# Shaping a nanobody against a B30.2/SPRY domain

The target is a B30.2/SPRY domain-containing protein from the bony fish group Euteleosteomorpha, and the sequence used here may cover just one domain. The binding site consists mostly of loops rich in tyrosines and acidic residues.

Target sequence: MLMLHRTGNKQSRDERKEITAELNREFRAGQYKSSLLSVLQLEEIAEMKEKLPKMVARVELRRVQSYAVDVTLDPDTANVYLVLSDDGKQVHDTYVEKNLPYNSERFYYTAAVLGKESFSSGRFYFEVQVEGKSEWTLGVARESINRRQDITPSPADGFWTVGLGNGNKYKAGPDVALSLQSAPKKVGVFVDYEDGLVSFYDVDTAAHIYSFTGCSFTEKLYPYFSPGLEDDGLNSAPLIITPIN

Starting nanobody: ELQLVESGGGLVQAGGSLTVSCAASGRTSKIYIMGWSRQAPGKERELVAGITKYGRTDYADSVKGRFTISRDNAKNTLYLQMNSLKPEDTAMYYCAAGYGRPVGGDYGGRLDYWGQGTQVTVSG

Predicted structure:
């Protein structure tokens, strides 16, 4: 007697249509109750496949948030076109150059600023609001970075960054194009110094944005912030360092 | 691909006036700084005037009060109005532009793109 049960289900088929056809056959065979339970189980599996990755992402985000540190912007490193808030938590670009004395720690051309606190071991995390901005770059940089030239941040030059640039293009460093499902409003930055890891998260959705892995850290690392050029007011919204609860 | 084309040069008597202009084409949307430099025979090229897209200007001491730089951002056009011209103002005048911002008043350091120049000759 030939087996009637054969593999023939295809992933491209509509699960509802497939289950409906099976239900009709089994109704005549008196197996109606068993087929209904199968439909409910398939719906439950689909729901779990949808929910579980989001739950895992939330747990991972909470884990890295437990390493939160208090970051304050260092005005001694800020490009002369940048304006920092009095509490050192916000930065935006302007079209007016401040008349400031020369400082070798200052970004000369790049519209960027560093955090005051540096890190040479362990794990740390901070969050930055990027909402309303059309250009920004943020992450971490090593102490010895070039402050005088207008260069694109890259790991080879001591920058580990994610950013938004011209044409709504997200990138990790200069070379890795990112395809994000939604525009982040707040970005989380996590560093594991010993593991050589820099990871980026969309705080609102808990989505992982990107990770630099296998990094060789031998110097102090500083939080790095570039609000991008204000672009005739189109990008004048600040980067905001936000508290983590 | 930014291109700069000067016009309006010519011969003028000492004490006279002349306007030179420069049309920018190609990748013009992000031009931050524009300027005029000049080179007289046997001399180094010198920055005459610079202007940012927001209208901040700087002038060489030799032309202050006599020359006025202006730009029309909508037309991507740069102008230099030259008044009270002197024989020493005789030079090839070059239009220049760049995408970077000046720091510490160094307008010349950010002018990366150059035109072919227009001759201004002041007689008498």
């Amino acid at each position: 007697m030939l087996m009637l049960h054969r593999t023939g289900n295809k992933q491209s088929r509509d699960e509802r249509k497939e289950i409906t056809a099976e239900l009709n056959r089994e109704f005549r065979a008196g197996q109606y109750k068993s087929s209904l339970l199968s439909v409910l189980q398939l719906e439950e599996i689909a729901e779990m496949k949808e929910k579980l990755p989001k739950m895992v992402a939330r747990v991972e985000l909470r884990r890295v948030q437990s390493y939160a540190v208090d970051v304050t912007l260092d005005p001694d490193t800020a490009n002369v076109y940048l304006v920092l808030s009095d509490d050192g938590k916000q930065v935006h670009d302007t079209y007016v150059e401040k008349n400031l004395p020369y400082n070798s720690e200052r970004f000369y051309y790049t519209a960027a600023v560093l955090g005051k606190e540096s890190f040479s071991s362990g794990r740390f995390y901070f969050e930055v609001q990027v909402e309303g901005k059309s250009e920004w770059t943020l992450g971490v940089a090593r102490e010895s970075i070039n402050r005088r030239q207008d260069i694109t941040p890259s790991p080879a030059d001591g920058f580990w960054t994610v950013g938004l640039g011209n044409g709504n293009k997200y990138k990790a460093g200069p070379d890795v194009a990112l395809s994000l499902q939604s525009a982040p409003k707040k970005v989380g930055v996590f560093v594991d110094y010993e593991d050589g890891l820099v990871s980026f998260y969309d705080v609102d959705t808990a989505a992982h944005i990107y990770s630099f892995t296998g990094c060789s850290f031998t110097e102090k690392l500083y939080p790095y912030f570039s609000p991008g050029l204000e672009d005739d007011g189109l990008n004048s919204a600040p980067l905001i360092i936000t508290p983590i609860n | 691909e930014l291109q700069l084309v000067e016009s309006g040069g010519g011969l003028v008597q000492a004490g006279g006036s002349l306007t030179v202009s420069c049309a920018a084409s190609g990748r013009t949307s992000k031009i931050y700084i524009m300027g005029w430099s000049r080179q007289a025979p046997g001399k180094e090229r010198e920055l005459v005037a610079g202007i940012t897209k927001y209208g901040r200007t700087d002038y060489a001491d030799s032309v202050k009060g006599r020359f006025t730089i202006s730009r029309d951002n909508a037309k991507n056009t740069l102008y230099l109005q030259m008044n009270s011209l002197k024989p020493e103002d005789t030079a090839m005048y070059y239009c220049a532009a760049g995408y970077g911002r000046p720091v510490g008043g160094d307008y010349g350091g950010r002018l990366d793109y150059w035109g072919q120049g227009t001759q201004v000759t002041v007689s008498g």

All structures and outcomes here are computed rather than measured, so read every binding effect as a prediction. Numbering runs sequentially along each chain and follows no antibody scheme. Residues belong to the nanobody unless labelled as the target's. Each candidate is built on the best design so far, called the parent.

## 1. K30R+Y54R+G105W

Q: K30 in CDR1 forms a salt bridge with target D231, and G105 in CDR3 grazes target E97. Y54 in CDR2 rests against target Y95 and hydrogen-bonds to target E230 and D232. How does K30R+Y54R+G105W affect affinity?

A: Predicted affinity falls sharply, and the parent stays. No reliable binding pose emerges, so contacts cannot show which substitution is responsible.

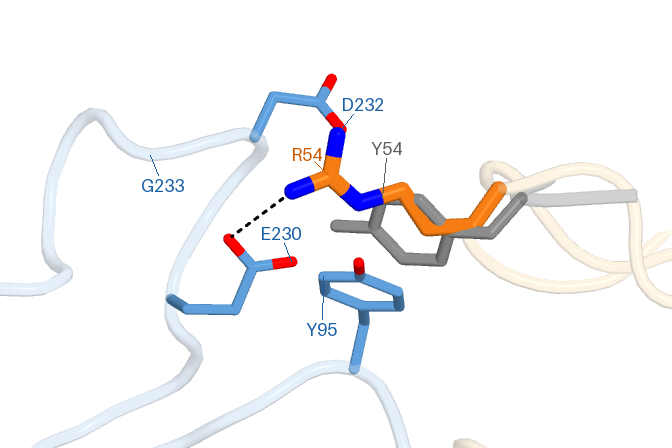
Y54R beside target Y95, E230 and D232, with the old side chain gray, the new one orange and target residues blue. The close-ups each come from a single predicted structure, whose polar contacts are dashed; some don't hold up in repeat predictions, and the text doesn't count them.

## 2. R101N+V103L

Q: In CDR3, R101 pairs with target D93, hydrogen-bonds to the target T94 backbone and lies against target Y81 and L229. V103 touches target Y108 and Y109. Is binding stronger or weaker with R101N+V103L?

A: Much weaker, by prediction, with no dependable pose. Asparagine lacks arginine's reach and charge, and leucine may crowd the tyrosines, but these effects cannot be separated.

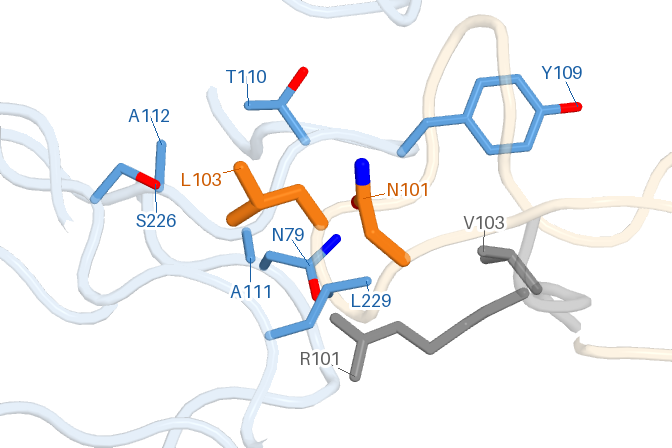
R101N+V103L laid onto the parent's pose, near target N79, Y109, A111 and L229.

## 3. P102T+V103T+G104L

Q: The backbones of P102 and G104 hydrogen-bond to target Y81 and E97 respectively, flanking V103 and its tyrosine contacts. How would P102T+V103T+G104L compare with the parent?

A: Its expected affinity is far lower, and its placement is uncertain. Replacing rigid proline and flexible glycine may reshape the loop, while threonine at 103 brings a hydroxyl to a hydrophobic contact.

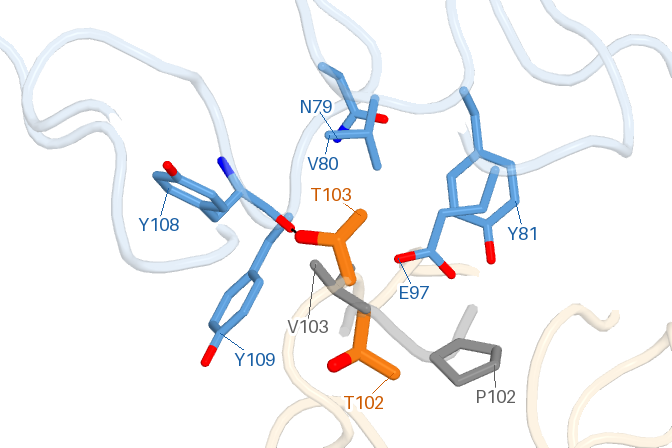
P102T and V103T with target V80, Y81, Y108 and Y109.

## 4. R56H+R101K

Q: R56 in CDR2 brushes target V96, while R101 engages target Y81, D93, T94 and L229. What is the call on R56H+R101K: keep, cut or indifferent?

A: Cut; modelled binding worsens greatly, leaving no trustworthy pose. Lysine preserves the charge at 101, so arginine's flat, hydrogen-bonding head may matter, although R56H could also contribute.

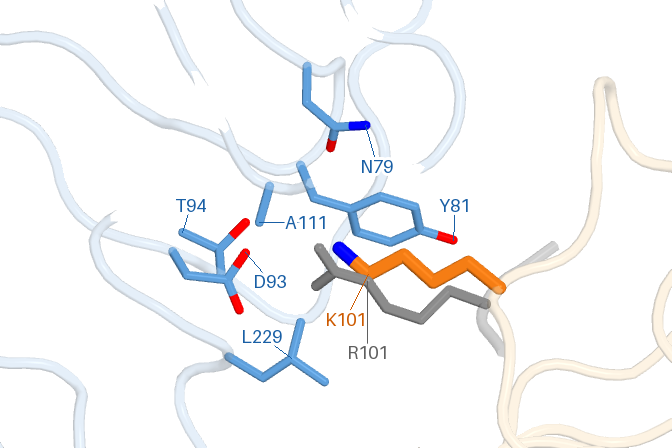
R101K laid onto the parent's pose, near target Y81, D93, T94 and L229.

## 5. K30R+G109S

Q: K30 pairs with target D231, and G109 in CDR3 has no consistent target contact. Is K30R+G109S positive, negative or null for affinity?

A: Positive, the prediction says, and this becomes the parent. R30 forms a salt bridge with target E135, and S109 lightly touches target Y109. Either arginine's reach or a less flexible CDR3 could help. Since K30R is tolerated here, it probably does not explain candidate 1 alone.

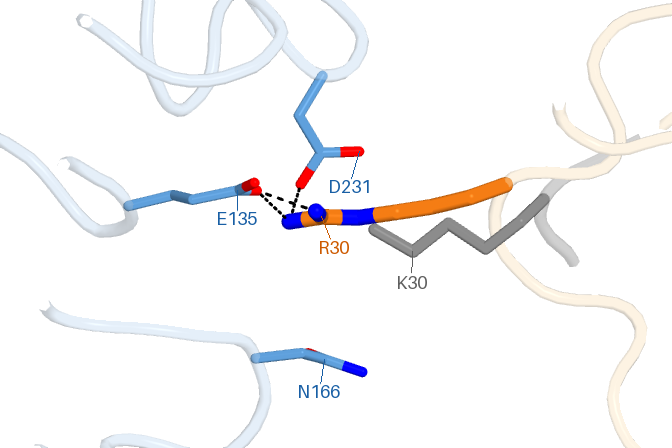
K30R with target E135, N166 and D231.

## 6. D106G+R110W

Q: In CDR3, D106 hydrogen-bonds to target Y109, while R110 leans on that ring and pairs with target D150. Is D106G+R110W a poorer binder than the parent?

A: Yes, it is predicted to be far poorer, and no convincing pose appears. Glycine has no side chain to accept a hydrogen bond and tryptophan has no charge, so the hold around target Y109 plausibly suffers.

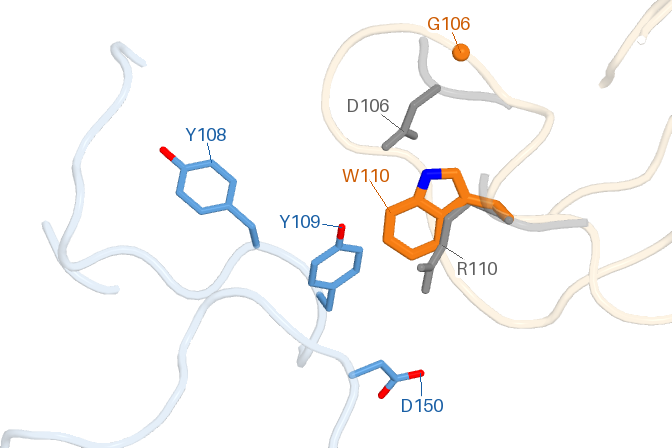
D106G+R110W with target Y108, Y109 and D150.

## 7. Y32F+Y54I

Q: Y32 in CDR1 only skims target Y81 and Y95. Y54 contacts target Y95 and hydrogen-bonds to target E230 and D232. What does Y32F+Y54I do to affinity?

A: Computed affinity increases, and both substitutions carry forward. F32, I54 and the unchanged K53 now press against target Y95, with I54 also reaching target V96. Closer hydrophobic packing seems to outweigh the lost hydrogen bonds, though neither substitution is tested alone.

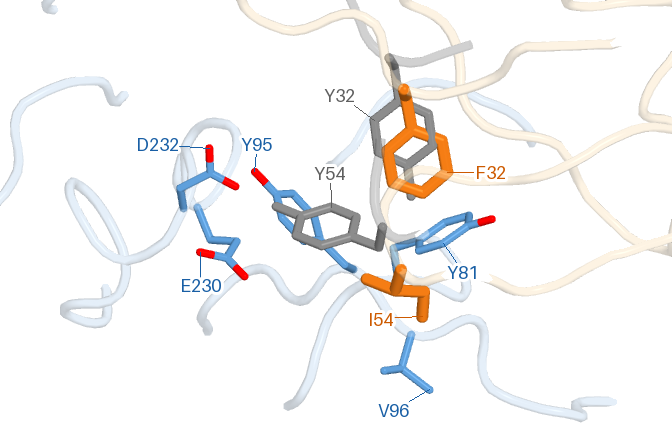
Y32F+Y54I with target Y81, Y95, V96, E230 and D232.

## 8. F32I+K53I+I54L

Q: F32, K53 and I54 surround target Y95. K53 also pairs with target D232, and I54 touches target V96. Does F32I+K53I+I54L bind more strongly or more weakly?

A: Far more weakly in the prediction, without a credible pose. Hydrophobicity alone is apparently insufficient: the aromatic ring, the salt bridge or isoleucine's shape may be needed.

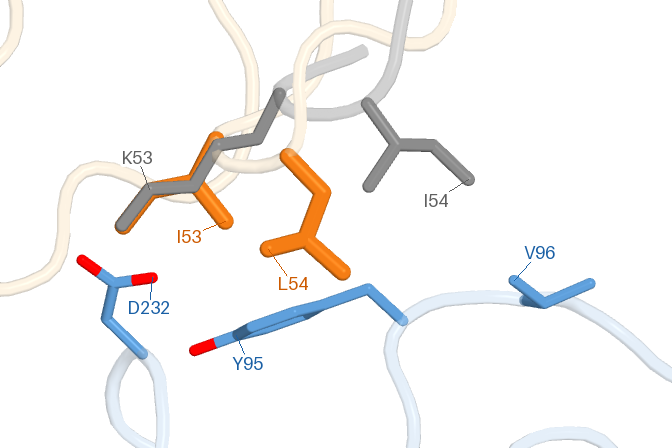
K53I and I54L with target Y95, V96 and D232.

## 9. F32R+V103H+D106I

Q: F32 contacts target Y95, V103 nestles among target V80, Y108 and Y109, and D106 hydrogen-bonds to target Y109. How would F32R+V103H+D106I measure up to the parent?

A: Predicted affinity is much lower, and the pose is too uncertain to interpret. Two hydrophobic side chains turn polar and a hydrogen-bond acceptor disappears, any of which could hurt.

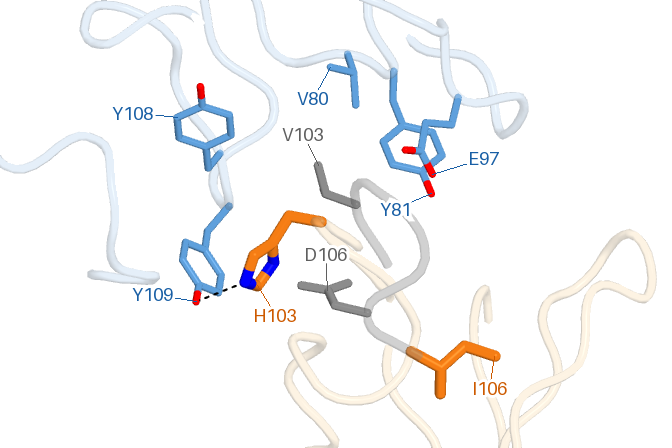
V103H and D106I with target V80, Y108 and Y109.

## 10. F32Y+V103I+D106N

Q: Again F32 meets target Y95, V103 meets target V80, Y108 and Y109, and D106 bonds to target Y109. Is F32Y+V103I+D106N one to keep, cut or shrug at?

A: Cut; computed binding is far worse. Y32 touches target Y81 and Y95 and hydrogen-bonds to the latter's backbone. However, I103 retains only target Y108, and N106 has no lasting contact. Losing hold of target Y109 is a likely cost, even with such conservative substitutions.

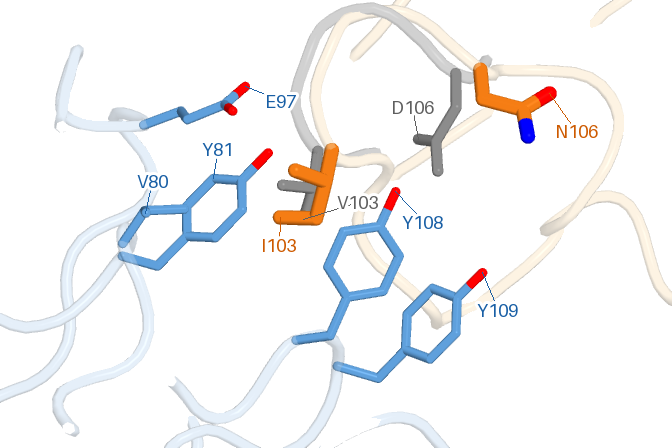
V103I and D106N with target V80, Y108 and Y109.

## 11. I33V+R56K+G104H

Q: I33 in CDR1 makes no regular target contact, R56 grazes target V96, and the G104 backbone hydrogen-bonds to target E97. Does I33V+R56K+G104H rate as positive, negative or null?

A: Positive for predicted affinity, making this the new parent. K56 gains a salt bridge with target E97, H104 keeps the backbone bond, and V33 stays off the interface. The new charge pair is a plausible cause, but it is not isolated.

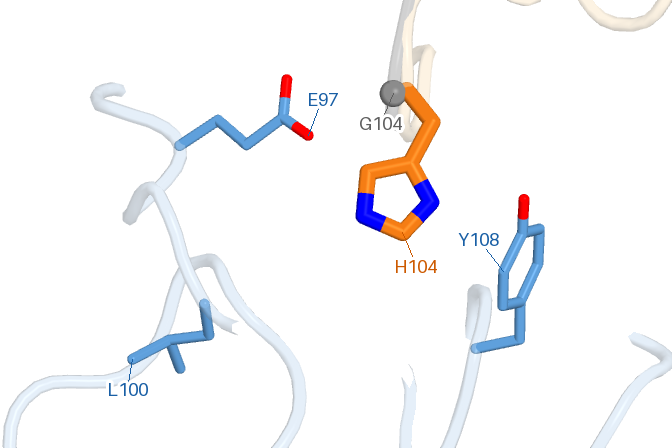
G104H with target E97, L100 and Y108.

## 12. F32Y+K53R+I54Y

Q: F32, K53 and I54 all lie against target Y95. K53 also hydrogen-bonds to it and pairs with target D232, while I54 reaches target V96. Does F32Y+K53R+I54Y bind less well than the parent?

A: Yes, it is modelled as a poorer binder. Y32 hydrogen-bonds to the target Y95 backbone, Y54 to target E230 and D232, and H104 to the target L100 backbone. R53 keeps the salt bridge, but of the substituted residues only Y54 packs against target Y95, and it misses target V96. As in candidate 7, packing appears to count for more than added hydrogen bonds.

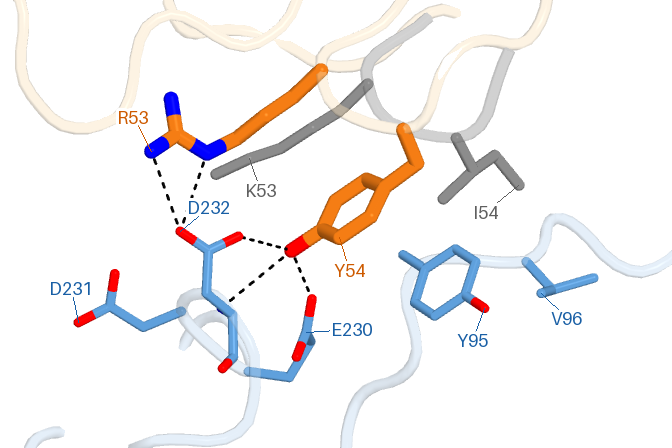
K53R and I54Y with target Y95, V96, E230 and D232.

## 13. F32M+R110M

Q: F32 rests on target Y95, and R110 on target Y109. How does affinity respond to F32M+R110M?

A: It is predicted to drop steeply. Both methionines preserve those contacts, yet K53 loses its hydrogen bond to target Y95, K56 its salt bridge with target E97, and V103 its contact with target V80. The nanobody may sit slightly differently.

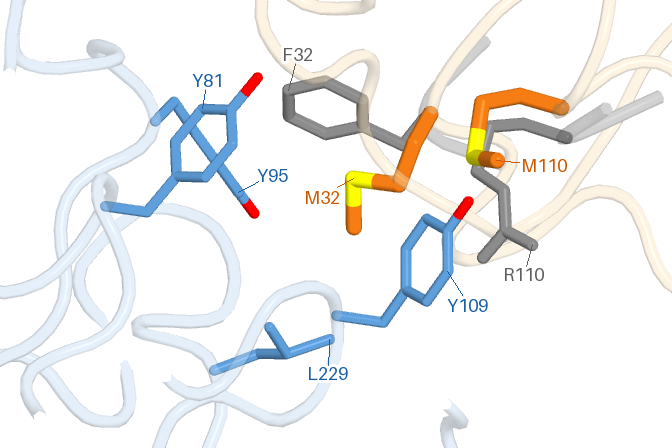
F32M+R110M with target Y81, Y95, Y109 and L229.

## 14. F32W+V103L

Q: F32 touches target Y95, and V103 fits against target V80, Y108 and Y109. Is binding stronger or weaker with F32W+V103L?

A: Much weaker, as modelled, so the parent stays. W32 spans target Y81 and Y95, and R110 regains its salt bridge with target D150. But L103 loses target V80, I54 loses target V96, and D106 lets go of target Y109. The larger side chains may push their neighbours out of place.

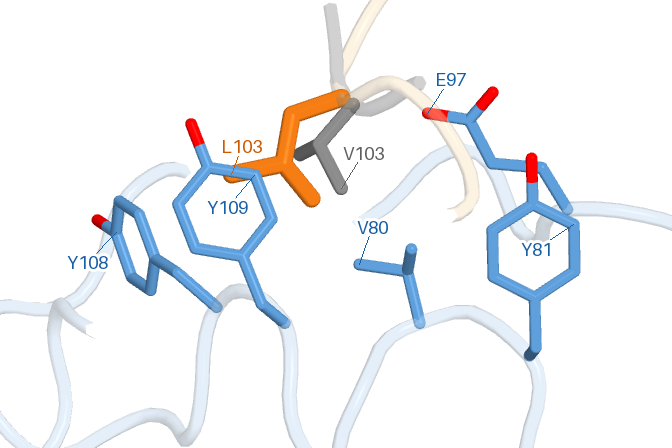
V103L with target V80, Y81, Y108 and Y109.

## What this target wants

Candidate 11 is the best design overall. It carries K30R+Y32F+I33V+Y54I+R56K+G104H+G109S and is predicted to bind far better than the start, through a confidently modelled interface.

Final sequence: ELQLVESGGGLVQAGGSLTVSCAASGRTSRIFVMGWSRQAPGKERELVAGITKIGKTDYADSVKGRFTISRDNAKNTLYLQMNSLKPEDTAMYYCAAGYGRPVHGDYGSRLDYWGQGTQVTVSG

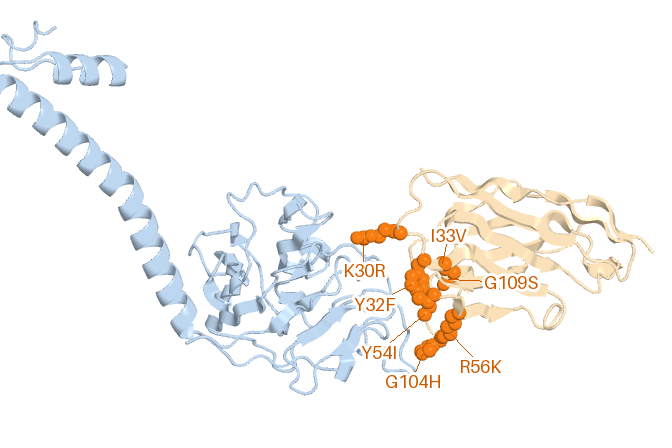
The final complex, with the target pale blue, the nanobody pale orange and side chains that differ from the start as orange spheres.

Every candidate combines substitutions, so preferences at single positions are inferences. In CDR3, the predictions favor arginine at 101 against target D93 and Y81, and a compact valine at 103 among target V80, Y108 and Y109. The backbones of P102 and H104 bond to target Y81 and E97, while D106, S109 and R110 hold target Y109 through hydrogen bonds and packing.

In CDR1 and CDR2, they favor phenylalanine at 32, lysine at 53 and isoleucine at 54 around target Y95. Positive side chains meet the nearby acids: R30 pairs with target E135 and D231, K53 with target D232, and K56 with target E97.

The predictions argue against replacing R101, D106 or R110, making position 103 larger or polar, and trading the packing around target Y95 for extra hydrogen bonds.